# Side-chain changes in a nanobody against a Halomonas DsrE family protein

The starting design was a 117-residue nanobody, modelled with all three CDRs against a DsrE family protein from Halomonas.

Target: MVDDVSRLITLSRAPYDSNTLREGLDVALVAAAFGEPVTLLFQGQGVLALVKDQAAGAPGQKAVHPILAMLEMYDIDELLVAEESLLRLGLAAEQLIPAAQVISNAELAALYRGGRDILHF

Starting nanobody: QVQLVESGGGLVQAGDSLRLSCAASGRKISSIYAGWFRQAPGKERERVASINLLTGSTDYADSVKGRFTISRDNAKRTLYLQMNTLKPEDTAVYYCAAQRWGEWSYWGQGTQVTVSS

Computed backbone of the complex, before any changes:
Amino acid sequence: MVDDVSRLITLSRAPYDSNTLREGLDVALVAAAFGEPVTLLFQGQGVLALVKDQAAGAPGQKAVHPILAMLEMYDIDELLVAEESLLRLGLAAEQLIPAAQVISNAELAALYRGGRDILHF
Amino acid sequence: QVQLVESGGGLVQAGDSLRLSCAASGRKISSIYAGWFRQAPGKERERVASINLLTGSTDYADSVKGRFTISRDNAKRTLYLQMNTLKPEDTAVYYCAAQRWGEWSYWGQGTQVTVSS
Repeated sequence: MVDDVSRLITLSRAPYDSNTLREGLDVALVAAAFGEPVTLLFQGQGVLALVKDQAAGAPGQKAVHPILAMLEMYDIDELLVAEESLLRLGLAAEQLIPAAQVISNAELAALYRGGRDILHF
Repeated sequence: QVQLVESGGGLVQAGDSLRLSCAASGRKISSIYAGWFRQAPGKERERVASINLLTGSTDYADSVKGRFTISRDNAKRTLYLQMNTLKPEDTAVYYCAAQRWGEWSYWGQGTQVTVSS
């Protein structure tokens, strides 16, 4: 069923901190456009890119949310979020957009131990 | 595009075993969860078994625990359901499914399993 040769792109920088998160998303879009399966993992402050649009709490979303919409158009299947990162930021899963899938520490470890090509941003 | 195609269904007698297969074709997908669902006439579709494709952890409906086993073969892009000790109440159309964005979004067309007494 599932081939674990998907490209794993990790996104750890806040969307408002630098261009790094956006560069990682652009790499994901290019890979998807060439038909390669892509898995996105948001961890650390990168999780802030997935917070629902809120009046007070949406820093940098203007630069990121259009790109997230494009990811859906390119059939990028997973927007994974490290549970530990949510807890450290004091966020609940309900505060994230519906496409976000929170994964446990065990799932995160398994993801890193797979045979995937990994790109860190 | 991703396509899921089930096979292995058929008519069997109570107590028999049957193995269903689900082949994925087209673009590779990175789903965390895959599973088997079934729908008997006049009933709602129910989850039979699921597998976490990262950890290998499995979950089963109470009605099939100990009799059914879900497994995968990553090299063949194939999901399996081994069904042992089949009962007439297992009669249903069986569907392979995989999640996208936390939802069961990829579905096969289904394969009929009929268990006669």

The binder sat on a largely acidic surface. Its Ile29, Ser30, Arg100, Trp101 and Tyr106 converged on target Asp77, while its Ile32 lay against neighbouring Glu78 and Leu80. Binder Tyr33, Asn52, Leu54 and Thr55 surrounded Glu107 on a target helix, and binder Lys28 paired with Asp3 near the target's N-terminus. Residues are numbered sequentially along each chain, not by an antibody scheme.

Every structure and every effect on binding described here came from computation, not experiment. Each candidate made one change to the incumbent, the best design up to that point, and was compared with it.

## N52R

Predicted affinity fell with N52R. Asn52 in CDR2 had hydrogen-bonded to target Glu107, and arginine might have offered a salt bridge, but the candidate could not be placed reliably on the target. The longer side chain may not have fitted.

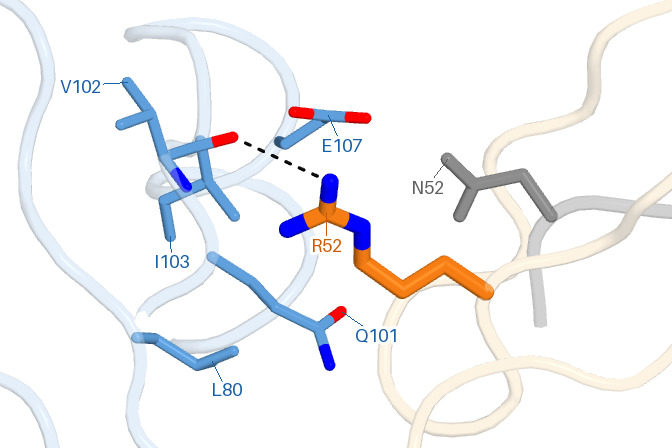
N52R near target Leu80, Gln101 and Glu107, with the old side chain gray, the new one orange and target residues blue. These views use one predicted model apiece and draw its polar contacts as dashes; only those that persist from model to model count as bonds in the text.

## Y106F

Y106F scored above the starting design and became the incumbent. The CDR3 ring still packed against target Asp77, though its hydrogen bond went with the hydroxyl. Binder Lys28 also lost its salt bridge to Asp3, and binder Tyr33 its bond to Glu107. These losses did not explain the gain.

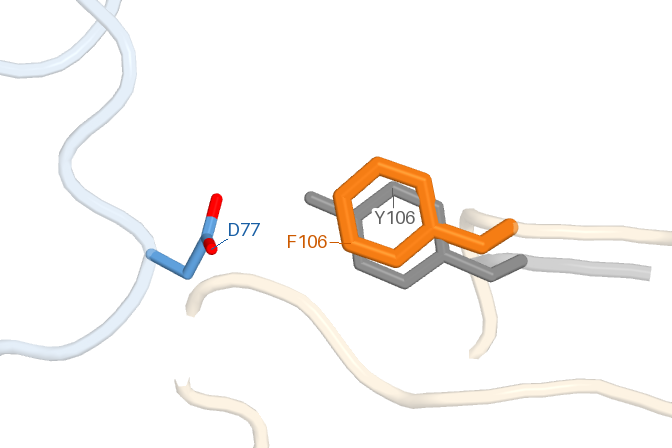
Y106F beside target Asp77.

## R100S

With R100S, predicted affinity fell. Arg100 in CDR3 had formed a salt bridge with target Asp77 and hydrogen-bonded to the backbone of Glu72, Tyr74 and Ile76. Serine reached only the Asp77 backbone, and a new bond from binder Arg27 to the Asp75 backbone apparently could not replace arginine's charge and reach.

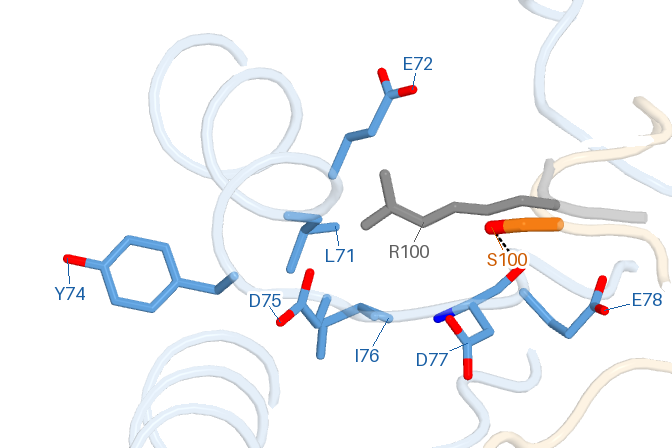
R100S among target Glu72, Tyr74, Ile76 and Asp77.

## I32F

The I32F candidate scored below the incumbent. Phenylalanine kept this CDR1 position's backbone bond to target Glu78 and its packing on Glu78 and Leu80, adding Thr39 and Leu111. Binder Ser31 and Tyr33 gained hydrogen bonds too. The richer contacts left the decline unexplained, although the ring may have fitted awkwardly.

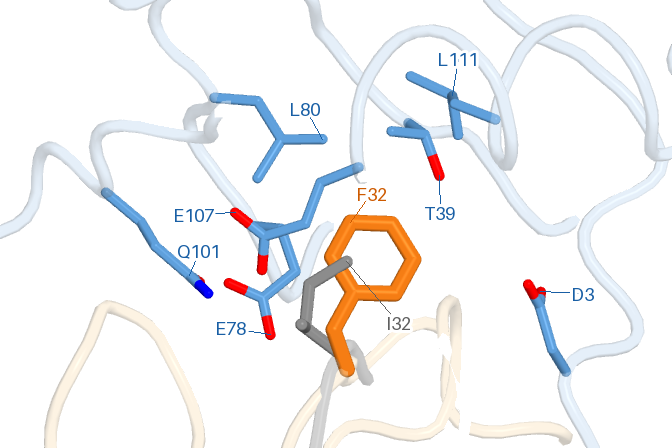
I32F with target Thr39, Glu78, Leu80 and Leu111.

## R100Y

R100Y brought a steep fall in predicted affinity, and no dependable binding arrangement emerged. Tyrosine is large but neutral, and cannot imitate arginine's bonds to target Asp77 and the nearby backbone. Together with the serine result, this suggested that the site wanted the guanidinium group, not just bulk.

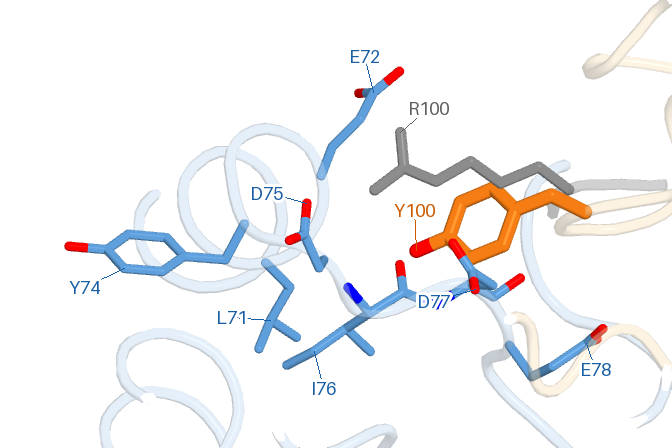
R100Y laid onto the earlier design's pose, near target Glu72, Ile76 and Asp77.

## I29V

Predicted affinity was essentially unchanged by I29V, which was not kept. Ile29 in CDR1 had rested on target Val2 in the incumbent, whereas valine made a backbone hydrogen bond to Asp3. Binder Arg77 gained a salt bridge to Asp3, and binder Trp101 touched Glu78. The exchanges seemed to balance.

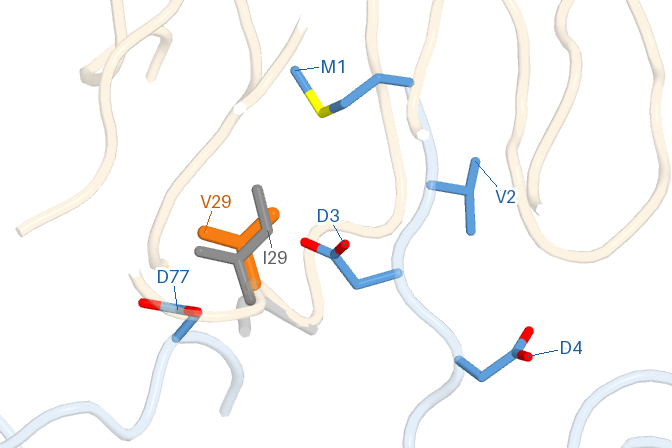
I29V near target Val2 and Asp3.

## S31R

The S31R candidate scored far below the incumbent. Ser31 in CDR1 had only grazed target Glu78. Arginine formed salt bridges with Asp77 and Glu78, but the nanobody shifted: its Arg27 lost a salt bridge to Asp77, and its Ser30 lost bonds to Val38 and Asp77. The new pairing apparently cost more than it supplied.

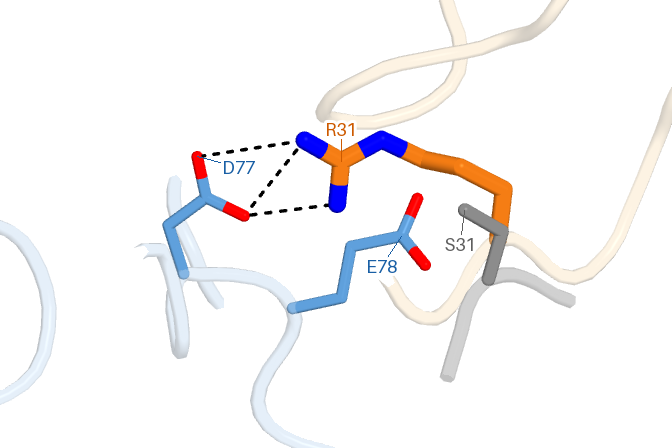
S31R beside target Asp77 and Glu78.

## S30T

Predicted affinity rose with S30T, which joined Y106F in the incumbent. Threonine preserved serine's hydrogen bond to the target Val38 backbone and its main-chain bond to Asp77, while adding packing against Pro37. Binder Tyr33 also regained its bond to Glu107. The extra methyl probably filled a small space without sacrificing the hydroxyl.

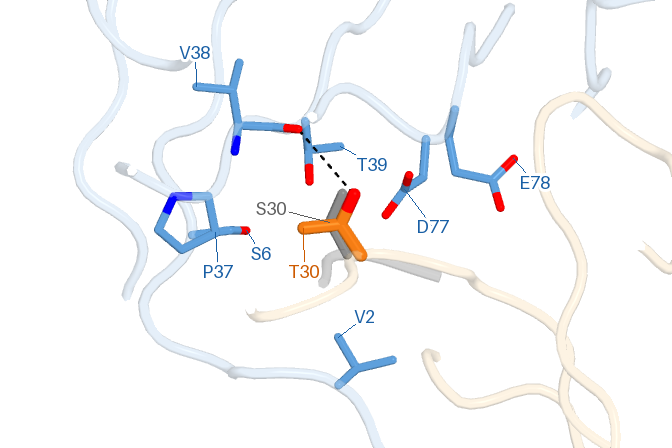
S30T among target Pro37, Val38 and Asp77.

## T55F

T55F sent predicted affinity sharply down. Thr55 in CDR2 had leaned on target Glu107; phenylalanine reached Ile103 as well, but the binder moved. Despite some new contacts, its Arg27 lost the Asp77 salt bridge and Asp75 packing, and its Lys28 left Pro37. Accommodating the ring seemed to disturb CDR1.

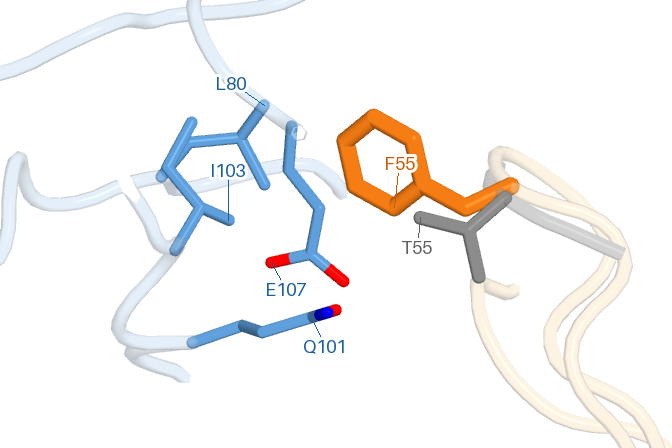
T55F near target Ile103 and Glu107, with the old binder laid onto the new pose.

## L54K

L54K scored well below the incumbent, by a wide margin. Leu54 in CDR2 had packed against target Glu107 and Leu111, and the lysine variant had no trustworthy pose. Despite the nearby glutamate, this partly hydrophobic spot may have suited leucine better than a charge.

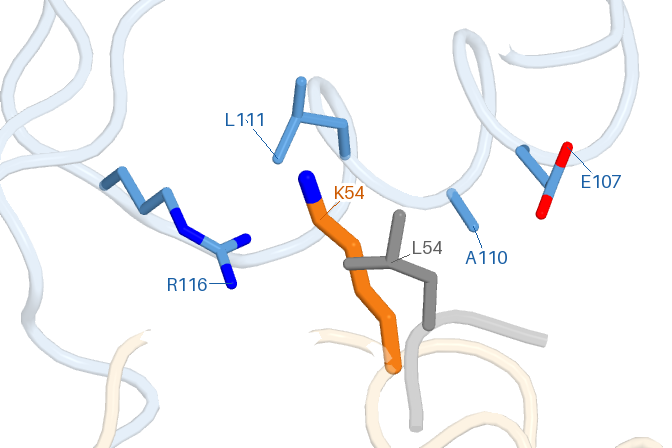
L54K laid onto the earlier design's pose, near target Glu107, Leu111 and Arg116.

## T30F

Predicted affinity fell when T30F was introduced. The ring touched target Val2, Thr39, Asp77, Glu78 and Leu111 and kept the main-chain bond to Asp77, but gave up the Val38 bond and Pro37 packing. Binder Arg27 also lost its salt bridge to Asp75. Broader contact evidently did not replace threonine's particular fit.

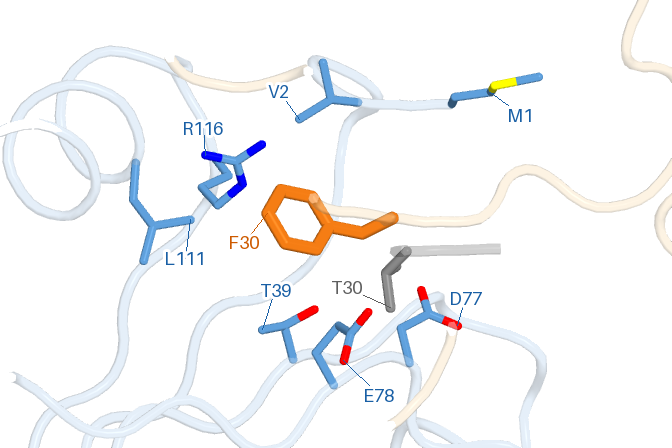
T30F with target Val2, Thr39, Asp77, Glu78 and Leu111.

## Y33L

Y33L scored level with the incumbent and was not retained. Tyr33 in CDR1 had hydrogen-bonded to target Glu107, while leucine made no lasting contact with the target. That bond, which had already come and gone between candidates, seemed to contribute little.

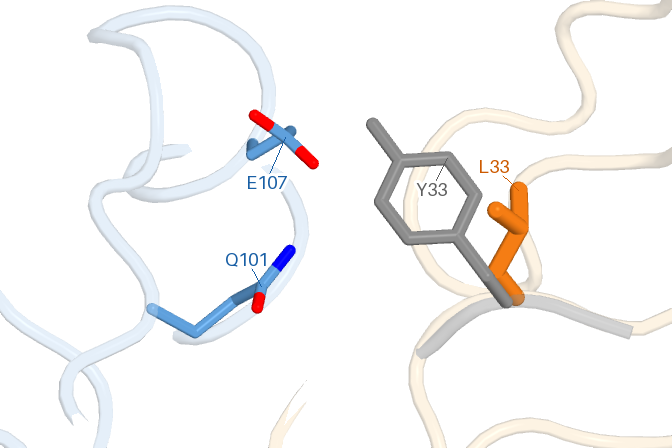
Y33L near target Gln101 and Glu107.

## W101L

Predicted affinity held steady with W101L, and tryptophan stayed. Leucine lost this CDR3 position's contacts with target Leu71, Glu72 and Ile76, but kept the backbone-to-backbone bond with Asp77 and packed on Asp77, Glu78, Leu79 and Ala99. Binder Thr30 lost its Val38 bond. The main-chain pairing and some hydrophobic cover apparently sufficed.

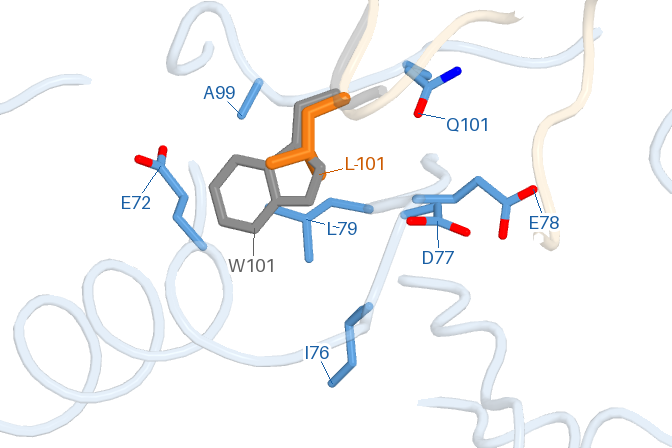
W101L among target Asp77, Glu78, Leu79 and Ala99.

## T30I

The T30I candidate scored below the incumbent. Isoleucine, branched like threonine, retained the packing on target Pro37 and the main-chain bond to Asp77, but had no hydroxyl for the Val38 backbone. As with phenylalanine, losing that group while adding bulk was the likely cost.

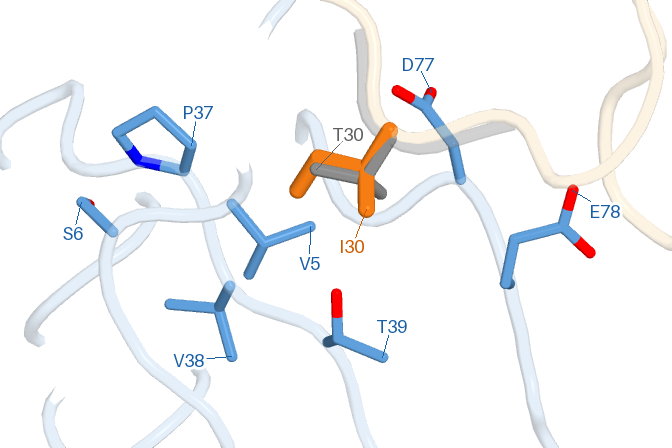
T30I beside target Pro37, Val38 and Asp77.

## Y33R

With Y33R, predicted affinity rose, and the change was carried forward alongside S30T/Y106F. Arginine replaced tyrosine's hydrogen bond to target Glu107 with a salt bridge. Binder Ile32 traded packing on Gln101 for Glu78, and binder Leu54 left Leu111. Since leucine at position 33 had made no difference, the charge pairing probably supplied the gain.

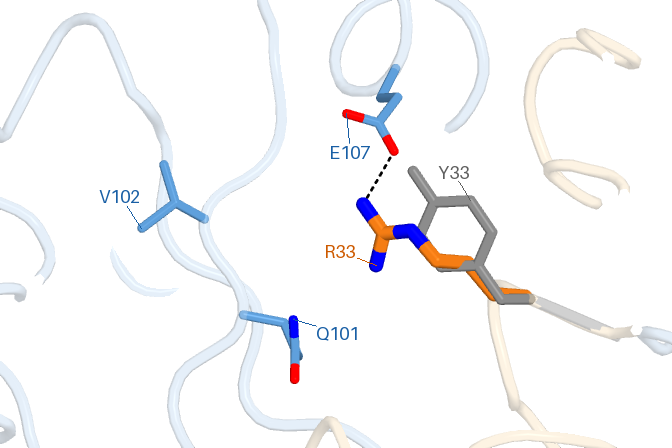
Y33R with target Gln101, Val102 and Glu107.

## F106Y

The reversion F106Y left predicted affinity about the same, so phenylalanine remained. Tyrosine kept the ring against target Asp77 and restored the hydrogen bond, while binder Arg27 gained a bond to the Asp75 backbone. Phenylalanine's earlier advantage did not recur, so it may have depended on the surrounding sequence.

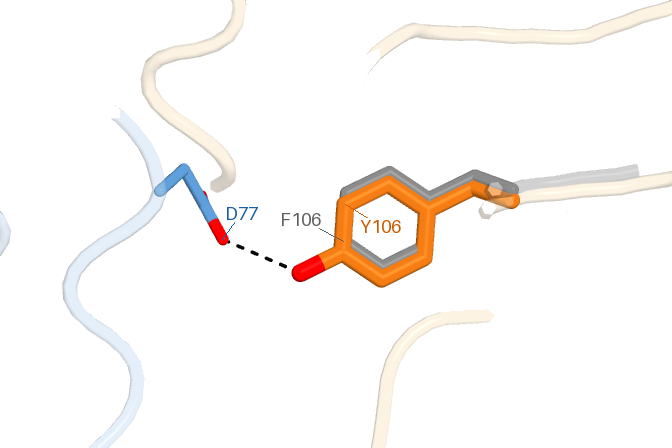
F106Y beside target Asp77.

## S31K

Predicted affinity fell heavily with S31K. Serine had lightly brushed target Val2, Asp77 and Glu78; with lysine, the complex could not be modelled with any certainty. Both long, positive side chains tried here had fared badly, suggesting too little room despite the adjacent acids.

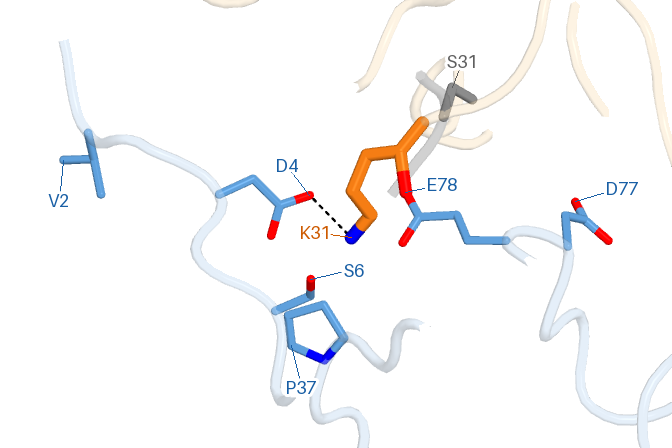
S31K near target Val2, Asp77 and Glu78.

## R27K

R27K scored below the incumbent. Arg27 in CDR1 had formed salt bridges with both target Asp75 and Asp77. Lysine kept the packing and salt bridge at Asp75 but lost Asp77, and binder Thr30 lost its Val38 bond. Arginine's broader charged group was probably better able to span the aspartates.

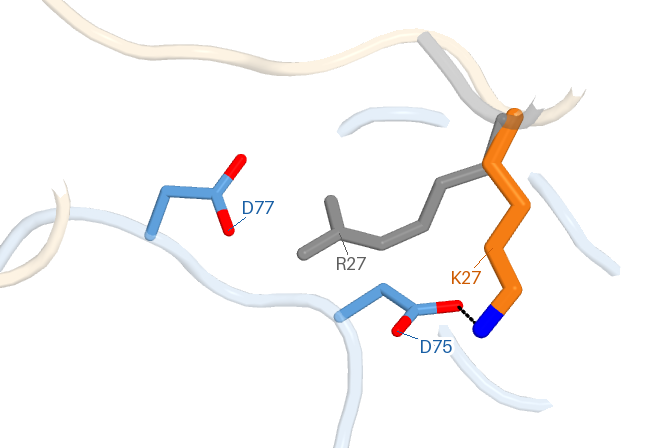
R27K with target Asp75 and Asp77.

## The resulting design and the target's preferences

The best design carried S30T/Y33R/Y106F. It scored far above the start, and its interface was predicted with confidence.

Final nanobody: QVQLVESGGGLVQAGDSLRLSCAASGRKITSIRAGWFRQAPGKERERVASINLLTGSTDYADSVKGRFTISRDNAKRTLYLQMNTLKPEDTAVYYCAAQRWGEWSFWGQGTQVTVSS

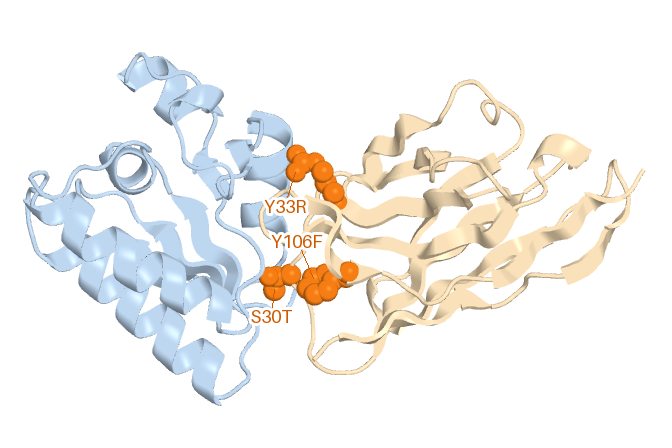
The final complex, with the target pale blue, the binder pale orange and the side chains changed from the start as orange spheres.

The predictions favored a binder anchored on the target loop around Asp75 and Asp77, with a second hold on Glu107. They preferred arginine at binder position 27 to span the aspartates, at 100 to engage Asp77 and the nearby backbone, and at 33 to pair with Glu107. Binder position 30 did best with threonine, which offered a hydroxyl to target Val38 and a methyl to Pro37.

Elsewhere the models favored keeping the binder's modestly sized Ser31, Ile32, Asn52, Leu54 and Thr55. They were more tolerant of isoleucine or valine at 29, tryptophan or leucine at 101, and, in the final background, either ring tried at 106.

The predictions argued against adding positive charge simply because the target was acidic, as at binder positions 31, 52 and 54, and against bulky rings at 30, 32, 55 and 100. They favored additions that left the existing hold on the Asp77 loop intact.